Side-chain substitutions in a minibinder against SiaP

The target is the sialic acid-binding periplasmic protein SiaP from Pseudomonadota.

Target sequence: MKIDRRSFLVTGVGTVAVAASGMMGAPWVRRAQAAEFSYKVGTDLPASHPLNVRIQQAADAINKETDGRMEIRVFANNQLGGDPDMFAQLRAGALEFFTLSGANALSSLVPKTAITGVGFAFKDYNQVFSALDGELGAHLRGLITKGGLVVQDKVWDNGFRQITNSSRPIKTPGDLQGMKVRVPPGRLWIALFRALSAAPASISFNEVYSSLQTKVVEGQENALAVVDAAKLYEVQKYCSMTSHMWDGFWFLGNRAAWEKLPANIRDITSKHLNAHAMLQRQDVAKLNASLQQALESKGLQFNAPDMNSFREVLQKGGFYTEQKQFFGDEEWALLEKVTGKLA

Starting binder sequence: GFEEAVFDAKFFILMGYQQEVSIPSLAKVVKSYLKKAGVKIEEEKIKKLLRDAFEFIAENGYTTDKKLYEKLLEDLYELVREVVERERKKQ

In silico complex, binder last:
Amino acid sequence: MKIDRRSFLVTGVGTVAVAASGMMGAPWVRRAQAAEFSYKVGTDLPASHPLNVRIQQAADAINKETDGRMEIRVFANNQLGGDPDMFAQLRAGALEFFTLSGANALSSLVPKTAITGVGFAFKDYNQVFSALDGELGAHLRGLITKGGLVVQDKVWDNGFRQITNSSRPIKTPGDLQGMKVRVPPGRLWIALFRALSAAPASISFNEVYSSLQTKVVEGQENALAVVDAAKLYEVQKYCSMTSHMWDGFWFLGNRAAWEKLPANIRDITSKHLNAHAMLQRQDVAKLNASLQQALESKGLQFNAPDMNSFREVLQKGGFYTEQKQFFGDEEWALLEKVTGKLA
Amino acid sequence: GFEEAVFDAKFFILMGYQQEVSIPSLAKVVKSYLKKAGVKIEEEKIKKLLRDAFEFIAENGYTTDKKLYEKLLEDLYELVREVVERERKKQ
Repeated sequence: MKIDRRSFLVTGVGTVAVAASGMMGAPWVRRAQAAEFSYKVGTDLPASHPLNVRIQQAADAINKETDGRMEIRVFANNQLGGDPDMFAQLRAGALEFFTLSGANALSSLVPKTAITGVGFAFKDYNQVFSALDGELGAHLRGLITKGGLVVQDKVWDNGFRQITNSSRPIKTPGDLQGMKVRVPPGRLWIALFRALSAAPASISFNEVYSSLQTKVVEGQENALAVVDAAKLYEVQKYCSMTSHMWDGFWFLGNRAAWEKLPANIRDITSKHLNAHAMLQRQDVAKLNASLQQALESKGLQFNAPDMNSFREVLQKGGFYTEQKQFFGDEEWALLEKVTGKLA
Repeated sequence: GFEEAVFDAKFFILMGYQQEVSIPSLAKVVKSYLKKAGVKIEEEKIKKLLRDAFEFIAENGYTTDKKLYEKLLEDLYELVREVVERERKKQ
């Protein structure tokens, strides 16, 4: 801000009338230039995770395309608190944006969002993103909106969960029979592992390492990033790439804060957030490949199970019929448009 | 309003259970939220509510029956409402 580039004092003339022109104050620039809209996004994962890297890049692009009018500040790594804390801030309007895990967290408010975590439903990322970028996703976003939240169109990725254990490679459900497996405290996990004839146990995550070390449980399931960060490869021998549950983030907003934005700024914001979600999905795929190689070098033995054998046992045992009854015919039909018949 | 604040508090409690948030940490979240909604409750009473709610969820929340799960959500709401309403009336 230097100043305006045009003459504001003219003379001449009388123009000078000129003479009385005020300078635009010393507002130059970086100090007096608070963005017109300065919003925060809270996230769970470390700043180096592709979620945060790509949100930051989206924020930079949004700021540039809005000529500095829209600033988004990224608060990674639970800097603003855990999920209930950040969600309370979002509801109150103290936080404008928040990325929240779908099946395990958002389902507390919008129960049908847990349908994305139905065990062995999605075979791969093509099915996940066909469903969530398609009709099932649109339906779920409608339910989230009815819950009083803004939600962006494209989900962000966190990967599939895999099973580790200390006993044997898991190739078919028979290899899980009777196996004591630590799972998170949740209906989806208990229902899935019981239907596979495993012995699921809910043990606090803080005690998972020691419970595996002392063999109170034989195995656990989680994303590879957690297996690596929690050093579970020190107390586990096998990782079976079951990909039994997909996990990802909805990008949520406070409704009042969103409606305060001019329409063109909302459009630019959604464009960049959604574009960078697509890039982030590619980054997570690369991260998972790199993690598998690293975990193999640390001694974990990987195998690919017979995925159809798991779905067959679940189908014949009535698991999918039960899940259909729980989630509802409409939601289940939208899932099966992508997965094929499960129930 | 009051009913909305109770609904949100129940939601934070259920999410906190599912995310394995400690009772002391979750109590601060619930206390701060209710205070902004006009209800002041001592932190120790919120901690007791959370222990009771977590036990209730642990005993009842693993059903695959839709009607039983809906009843759990209703009963959890009433558990929270009873405590919040009682403390609000003391003000």

All structures and binding outcomes here are computed predictions, not laboratory measurements.

The first design makes the substitution L14→A in binder helix 1, where leucine rests against target S108. The calculation strongly disfavors it relative to the starting binder, which remains the reference. No reliable pose emerges, suggesting that leucine's bulk helps seat the helix.

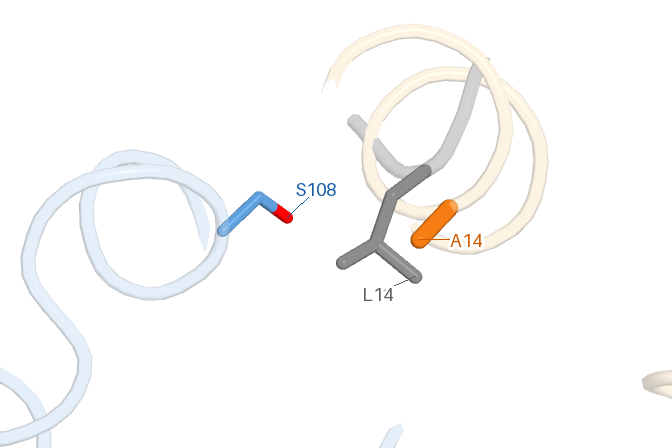
L14→A beside target S108, with the old side chain gray, the new one orange and target residues blue. In every panel, a dashed line is a polar contact in that particular model; some don't hold up in repeat predictions, and the text doesn't count them.

Y17→A removes a helix 1 ring that lies against target P185. This design is strongly disfavored. Alanine only grazes the proline, probably losing the broad nonpolar contact that a ring provides.

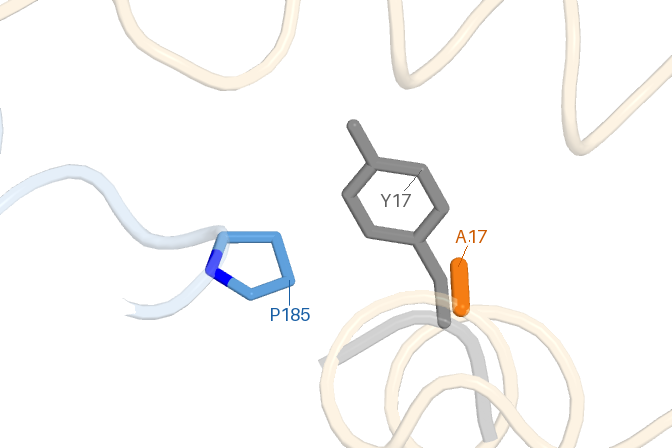
Y17→A beside target P185.

In a binder loop, T64→N replaces a threonine that touches and hydrogen-bonds to target E322. The calculation favors it, and it becomes the reference. Asparagine hydrogen-bonds to target R187, E322 and Q323, while binder Y33 gains contact with target A88. An amide, both donor and acceptor, seems well suited to this polar patch of mixed charge.

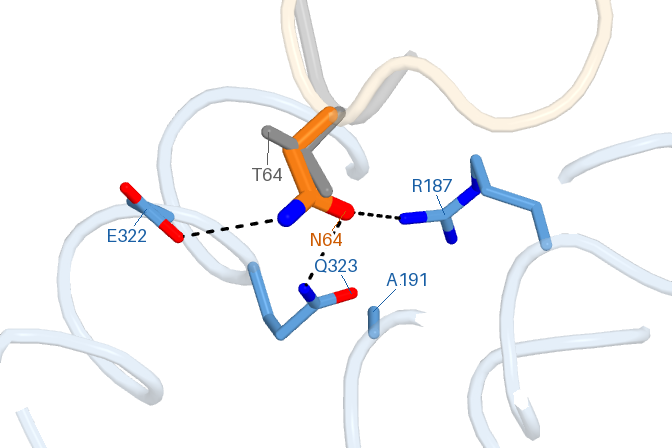
T64→N with target R187, A191, E322 and Q323.

K66→T changes a helix 4 lysine that leans on target F326, near the like charge of target K112. The result is strongly disfavored. Threonine hydrogen-bonds to the backbone of target Q325 but leaves F326, and binder Q19 and Y62 lose contacts with target N104 and G186, respectively. Packing by the long side chain may matter more than relieving repulsion.

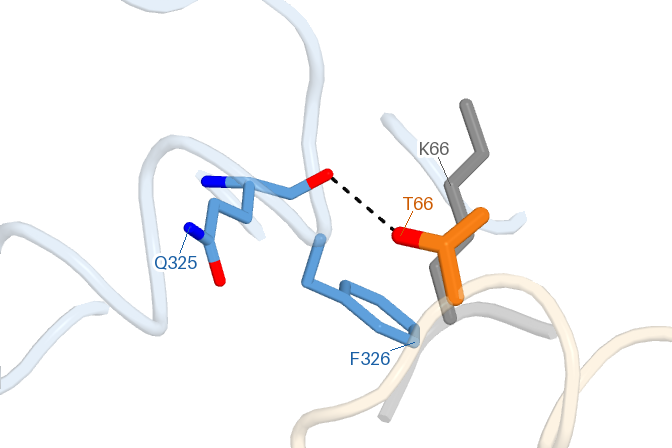
K66→T with target Q325 and F326.

F12→I/L72→F alters a helix 1 ring touching target F87, A88 and R91, and a helix 4 leucine with no stable target contact. Favored by the calculation, the pair joins the reference. I12 keeps F87 and A88, and F72 makes no lasting contact. Target R91 gains a salt bridge from binder E4 and packing from binder D8, although binder F7, F11 and Q19 lose contacts. The smaller residue may free the arginine, but neither substitution can be credited alone.

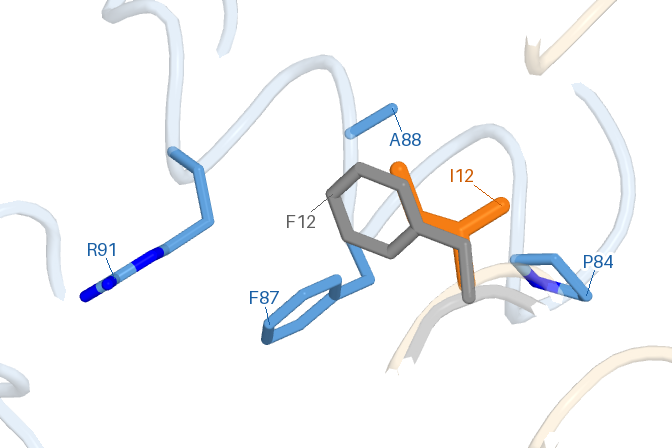
F12→I with target P84, F87, A88 and R91.

G61→E adds an acid where a binder loop glycine brushes target R187. The calculation shows no clear preference, so the reference stands. Glutamate only skims target G186 and R187, apparently forming no useful salt bridge.

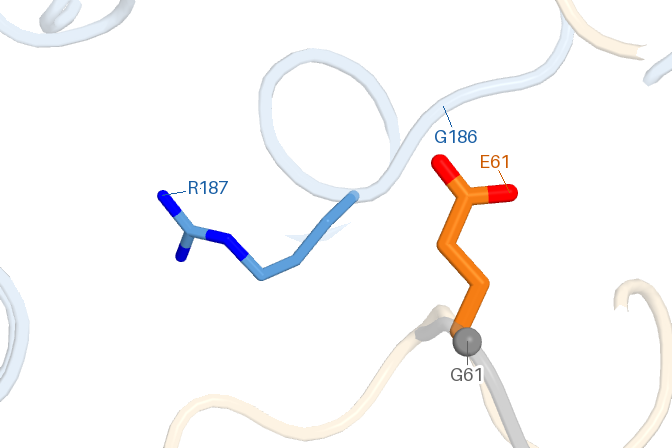
G61→E near target G186 and R187.

Next comes M15→I/G16→D in helix 1, where methionine nestles among target D83, P84, F87 and A105, and glycine grazes P84. The calculation strongly disfavors the pair and finds no dependable pose. Branched isoleucine may fit poorly, or aspartate may crowd an already acidic surface.

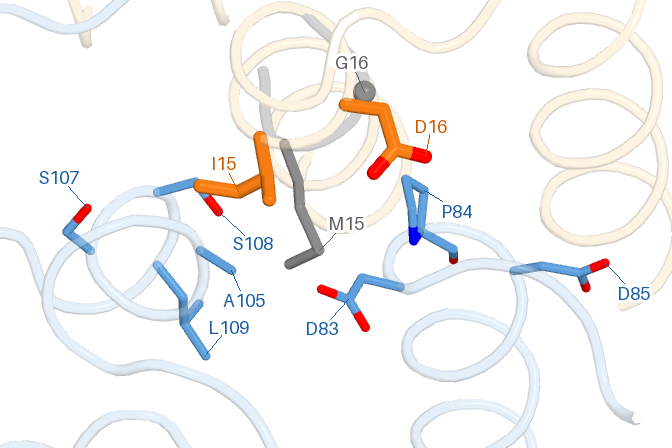
M15→I/G16→D laid onto the earlier design's pose, with target D83, P84, D85, A105, S107, S108 and L109.

Y62→R replaces a binder loop tyrosine lying across target P185, G186, R187 and I190. It is strongly disfavored, and the binder cannot be placed confidently. Repulsion from target R187 is a plausible cause.

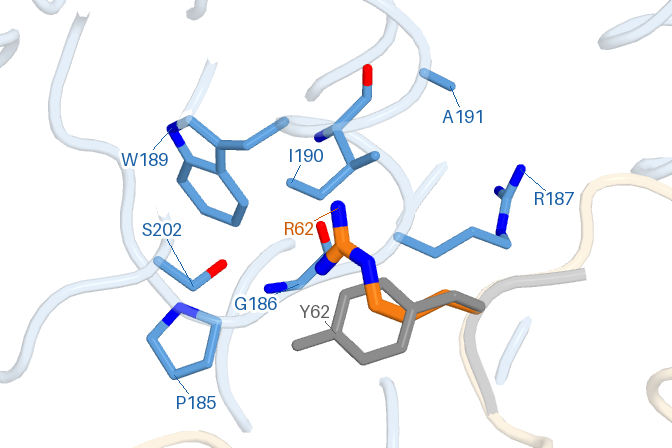
Y62→R laid onto the earlier design's pose, with target P185, G186, R187, W189, I190, A191 and S202.

Y62→N exchanges the same ring for a small amide. This design is neither favored nor disfavored, and tyrosine stays. Asparagine touches target R187 and hydrogen-bonds to its backbone, which, with contacts gained elsewhere, may offset the lost ring.

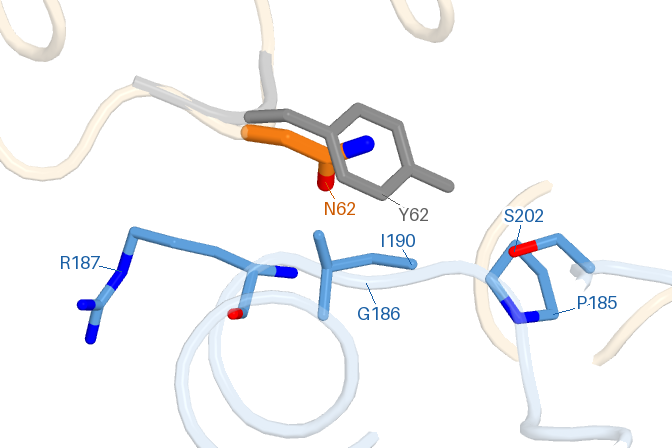
Y62→N with target P185, G186, R187, I190 and S202.

In helix 1, D8→I replaces an aspartate that lies against target R91 in a salt bridge. The calculation strongly disfavors the change. Isoleucine finds no steady partner, and binder I12, Y62 and Y69 lose some packing, so the charge pair probably helps position the binder.

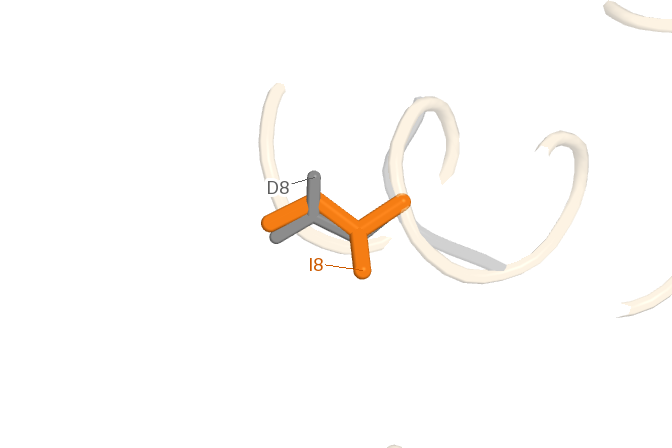
D8→I, with the old binder laid onto the new pose and no target residue close enough to draw.

L26→H/Y62→W changes a helix 2 leucine on target P84 and the loop tyrosine over target P185, G186, R187 and I190. The combination is strongly disfavored and yields no trustworthy pose. Histidine may be too polar for the proline, or tryptophan too large; their effects cannot be separated.

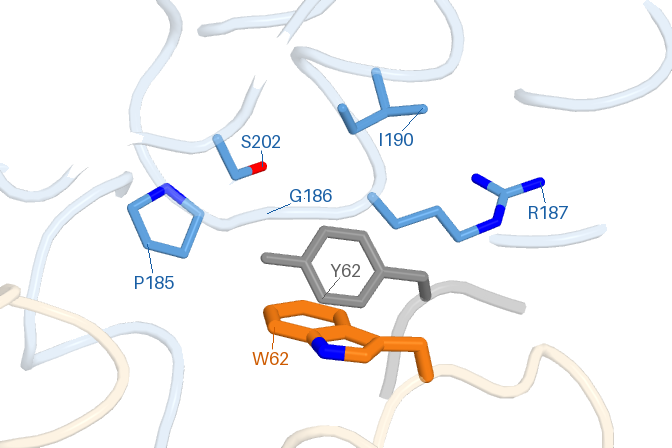
Y62→W with target P185, G186, R187, I190 and S202.

F11→V shrinks a helix 1 residue that contacts target S108 and L109. The calculation favors this design, making it the reference. Valine keeps those partners and adds target F87. Binder F7 regains target L109, and the backbone of binder M15 hydrogen-bonds to target S108, though binder E4 loses its salt bridge and Y69 its contact with target P111. A compact side chain may let the helix settle more snugly.

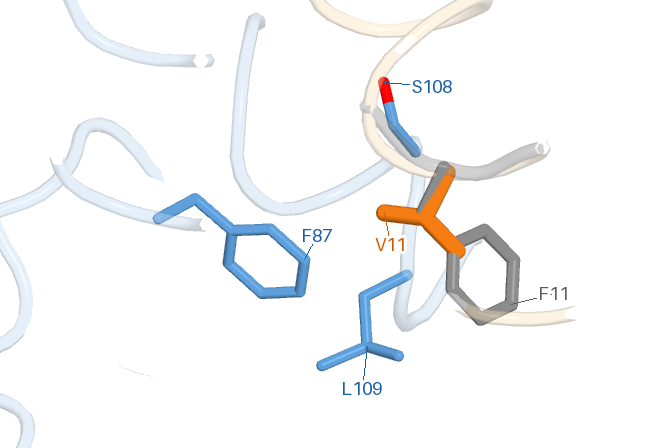
F11→V with target F87, S108 and L109.

Y62→D/N64→S alters the binder loop where tyrosine covers target P185 to R187 and I190, bonding to the G186 backbone, and asparagine bonds to target R187 and touches E322. The calculation is essentially indifferent, and the reference is kept. Aspartate makes only glancing contact, while serine retains asparagine's partners and hydrogen-bonds to target Q323. Polar interactions may compensate for the lost packing.

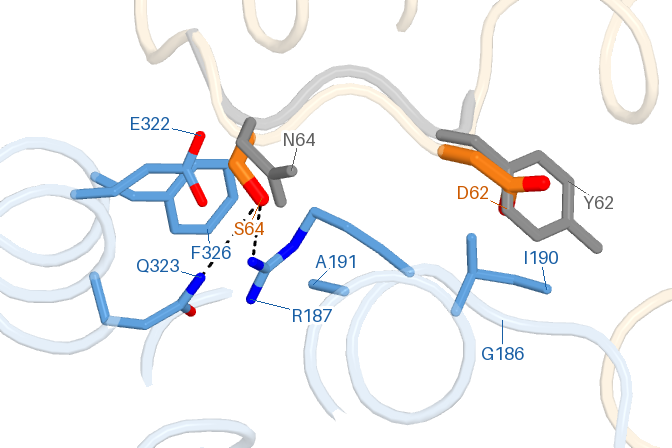
Y62→D/N64→S with target G186, R187, I190, A191, E322, Q323 and F326.

L14→I/Y69→E replaces the helix 1 leucine on target S108 and a helix 4 tyrosine on target F326. This pair is strongly disfavored. E69 forms a salt bridge with target R187, but the pose shifts: I14 has no steady contact, binder M15 loses interactions, and binder E20 loses its salt bridge to target R182. Either substitution could be responsible, and the new charge pair apparently cannot cover the losses.

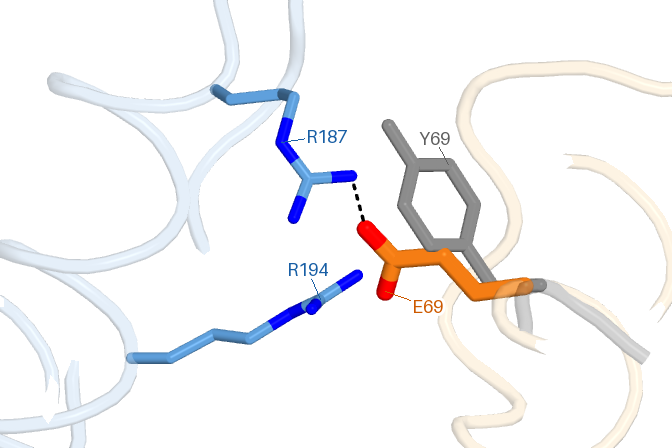
Y69→E with target R187 and R194, the old binder laid onto the new pose.

Q18→L/K66→E changes a helix 1 glutamine hydrogen-bonded to target S108 and the lysine on target F326. Neither favored nor disfavored, it is not carried forward. L18 touches target N104 and bonds to it through the binder backbone. E66 still meets F326, consistent with packing mattering more than charge here, although the substitutions could mask each other.

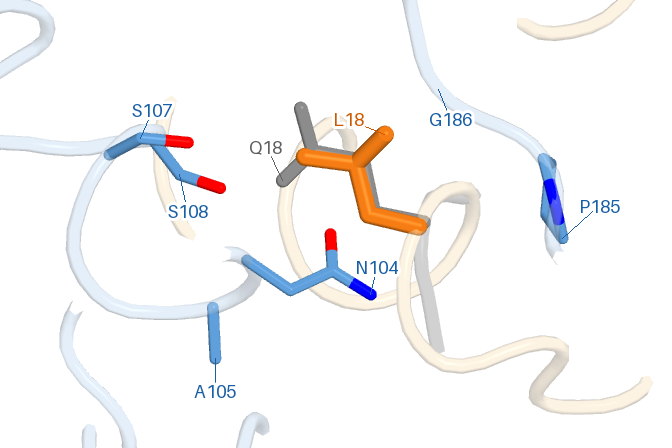
Q18→L with target N104, A105, S107, S108, P185 and G186.

Y33→F removes the hydroxyl from a helix 2 ring against target A88 and A92. The calculation rates it level with the reference, which stays. Phenylalanine retains only A88, suggesting that the hydroxyl and the A92 contact add little.

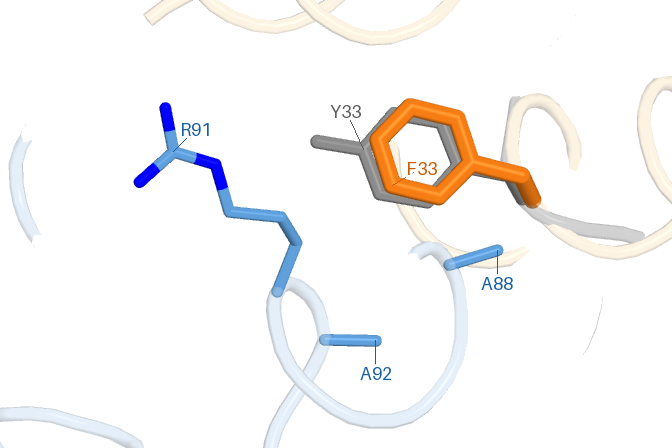
Y33→F with target A88, R91 and A92.

K36→L replaces a helix 2 lysine that skirts target A92 and A94. The calculation has no real preference, and lysine is retained. Leucine merely brushes A92, so this position is probably too peripheral to matter much.

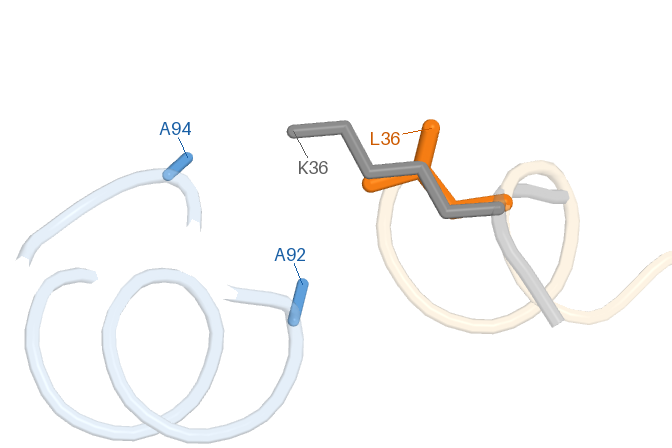
K36→L near target A92 and A94.

The best design overall carries F11→V/F12→I/T64→N/L72→F. The calculation strongly favors it over the start and models its interface with confidence.

Final binder sequence: GFEEAVFDAKVIILMGYQQEVSIPSLAKVVKSYLKKAGVKIEEEKIKKLLRDAFEFIAENGYTNDKKLYEKFLEDLYELVREVVERERKKQ

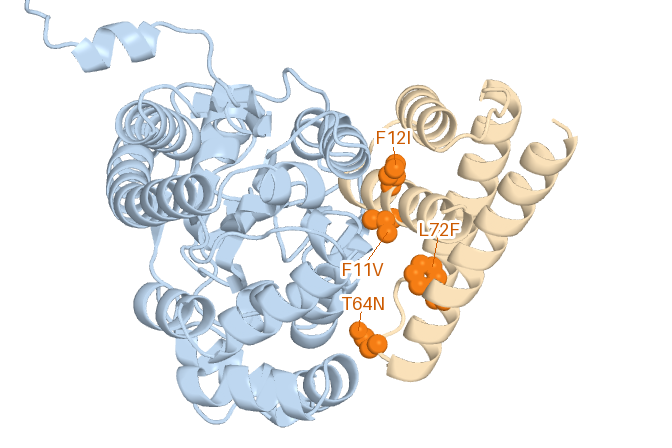
The final complex, with the target pale blue, the binder pale orange and side chains that differ from the start as orange spheres.

Against SiaP, the predictions favor a binder whose helix 1 lays nonpolar side chains over target P84, F87, A88, S108 and L109. Compact valine suits binder position 11, and isoleucine fits at 12, though it is tested only alongside F72. Binder L14 is worth keeping, as are M15, G16 and L26 on the less direct evidence of paired substitutions. Acidic binder D8 and E20 supply modelled salt bridges to target R91 and R182, respectively.

Elsewhere, the predictions favor a ring at binder position 17 against target P185, a hydrogen-bonding residue at 64 near target R187 and E322, and side chains at 66 and probably 69 that reach target F326. Binder position 62 accepts tyrosine or a small polar residue, while the changes tried at 33, 36 and 61 make little difference. For predicted binding, the changes to avoid are alanine at 14 or 17, a nonpolar replacement for D8, arginine at 62 and a short side chain at 66.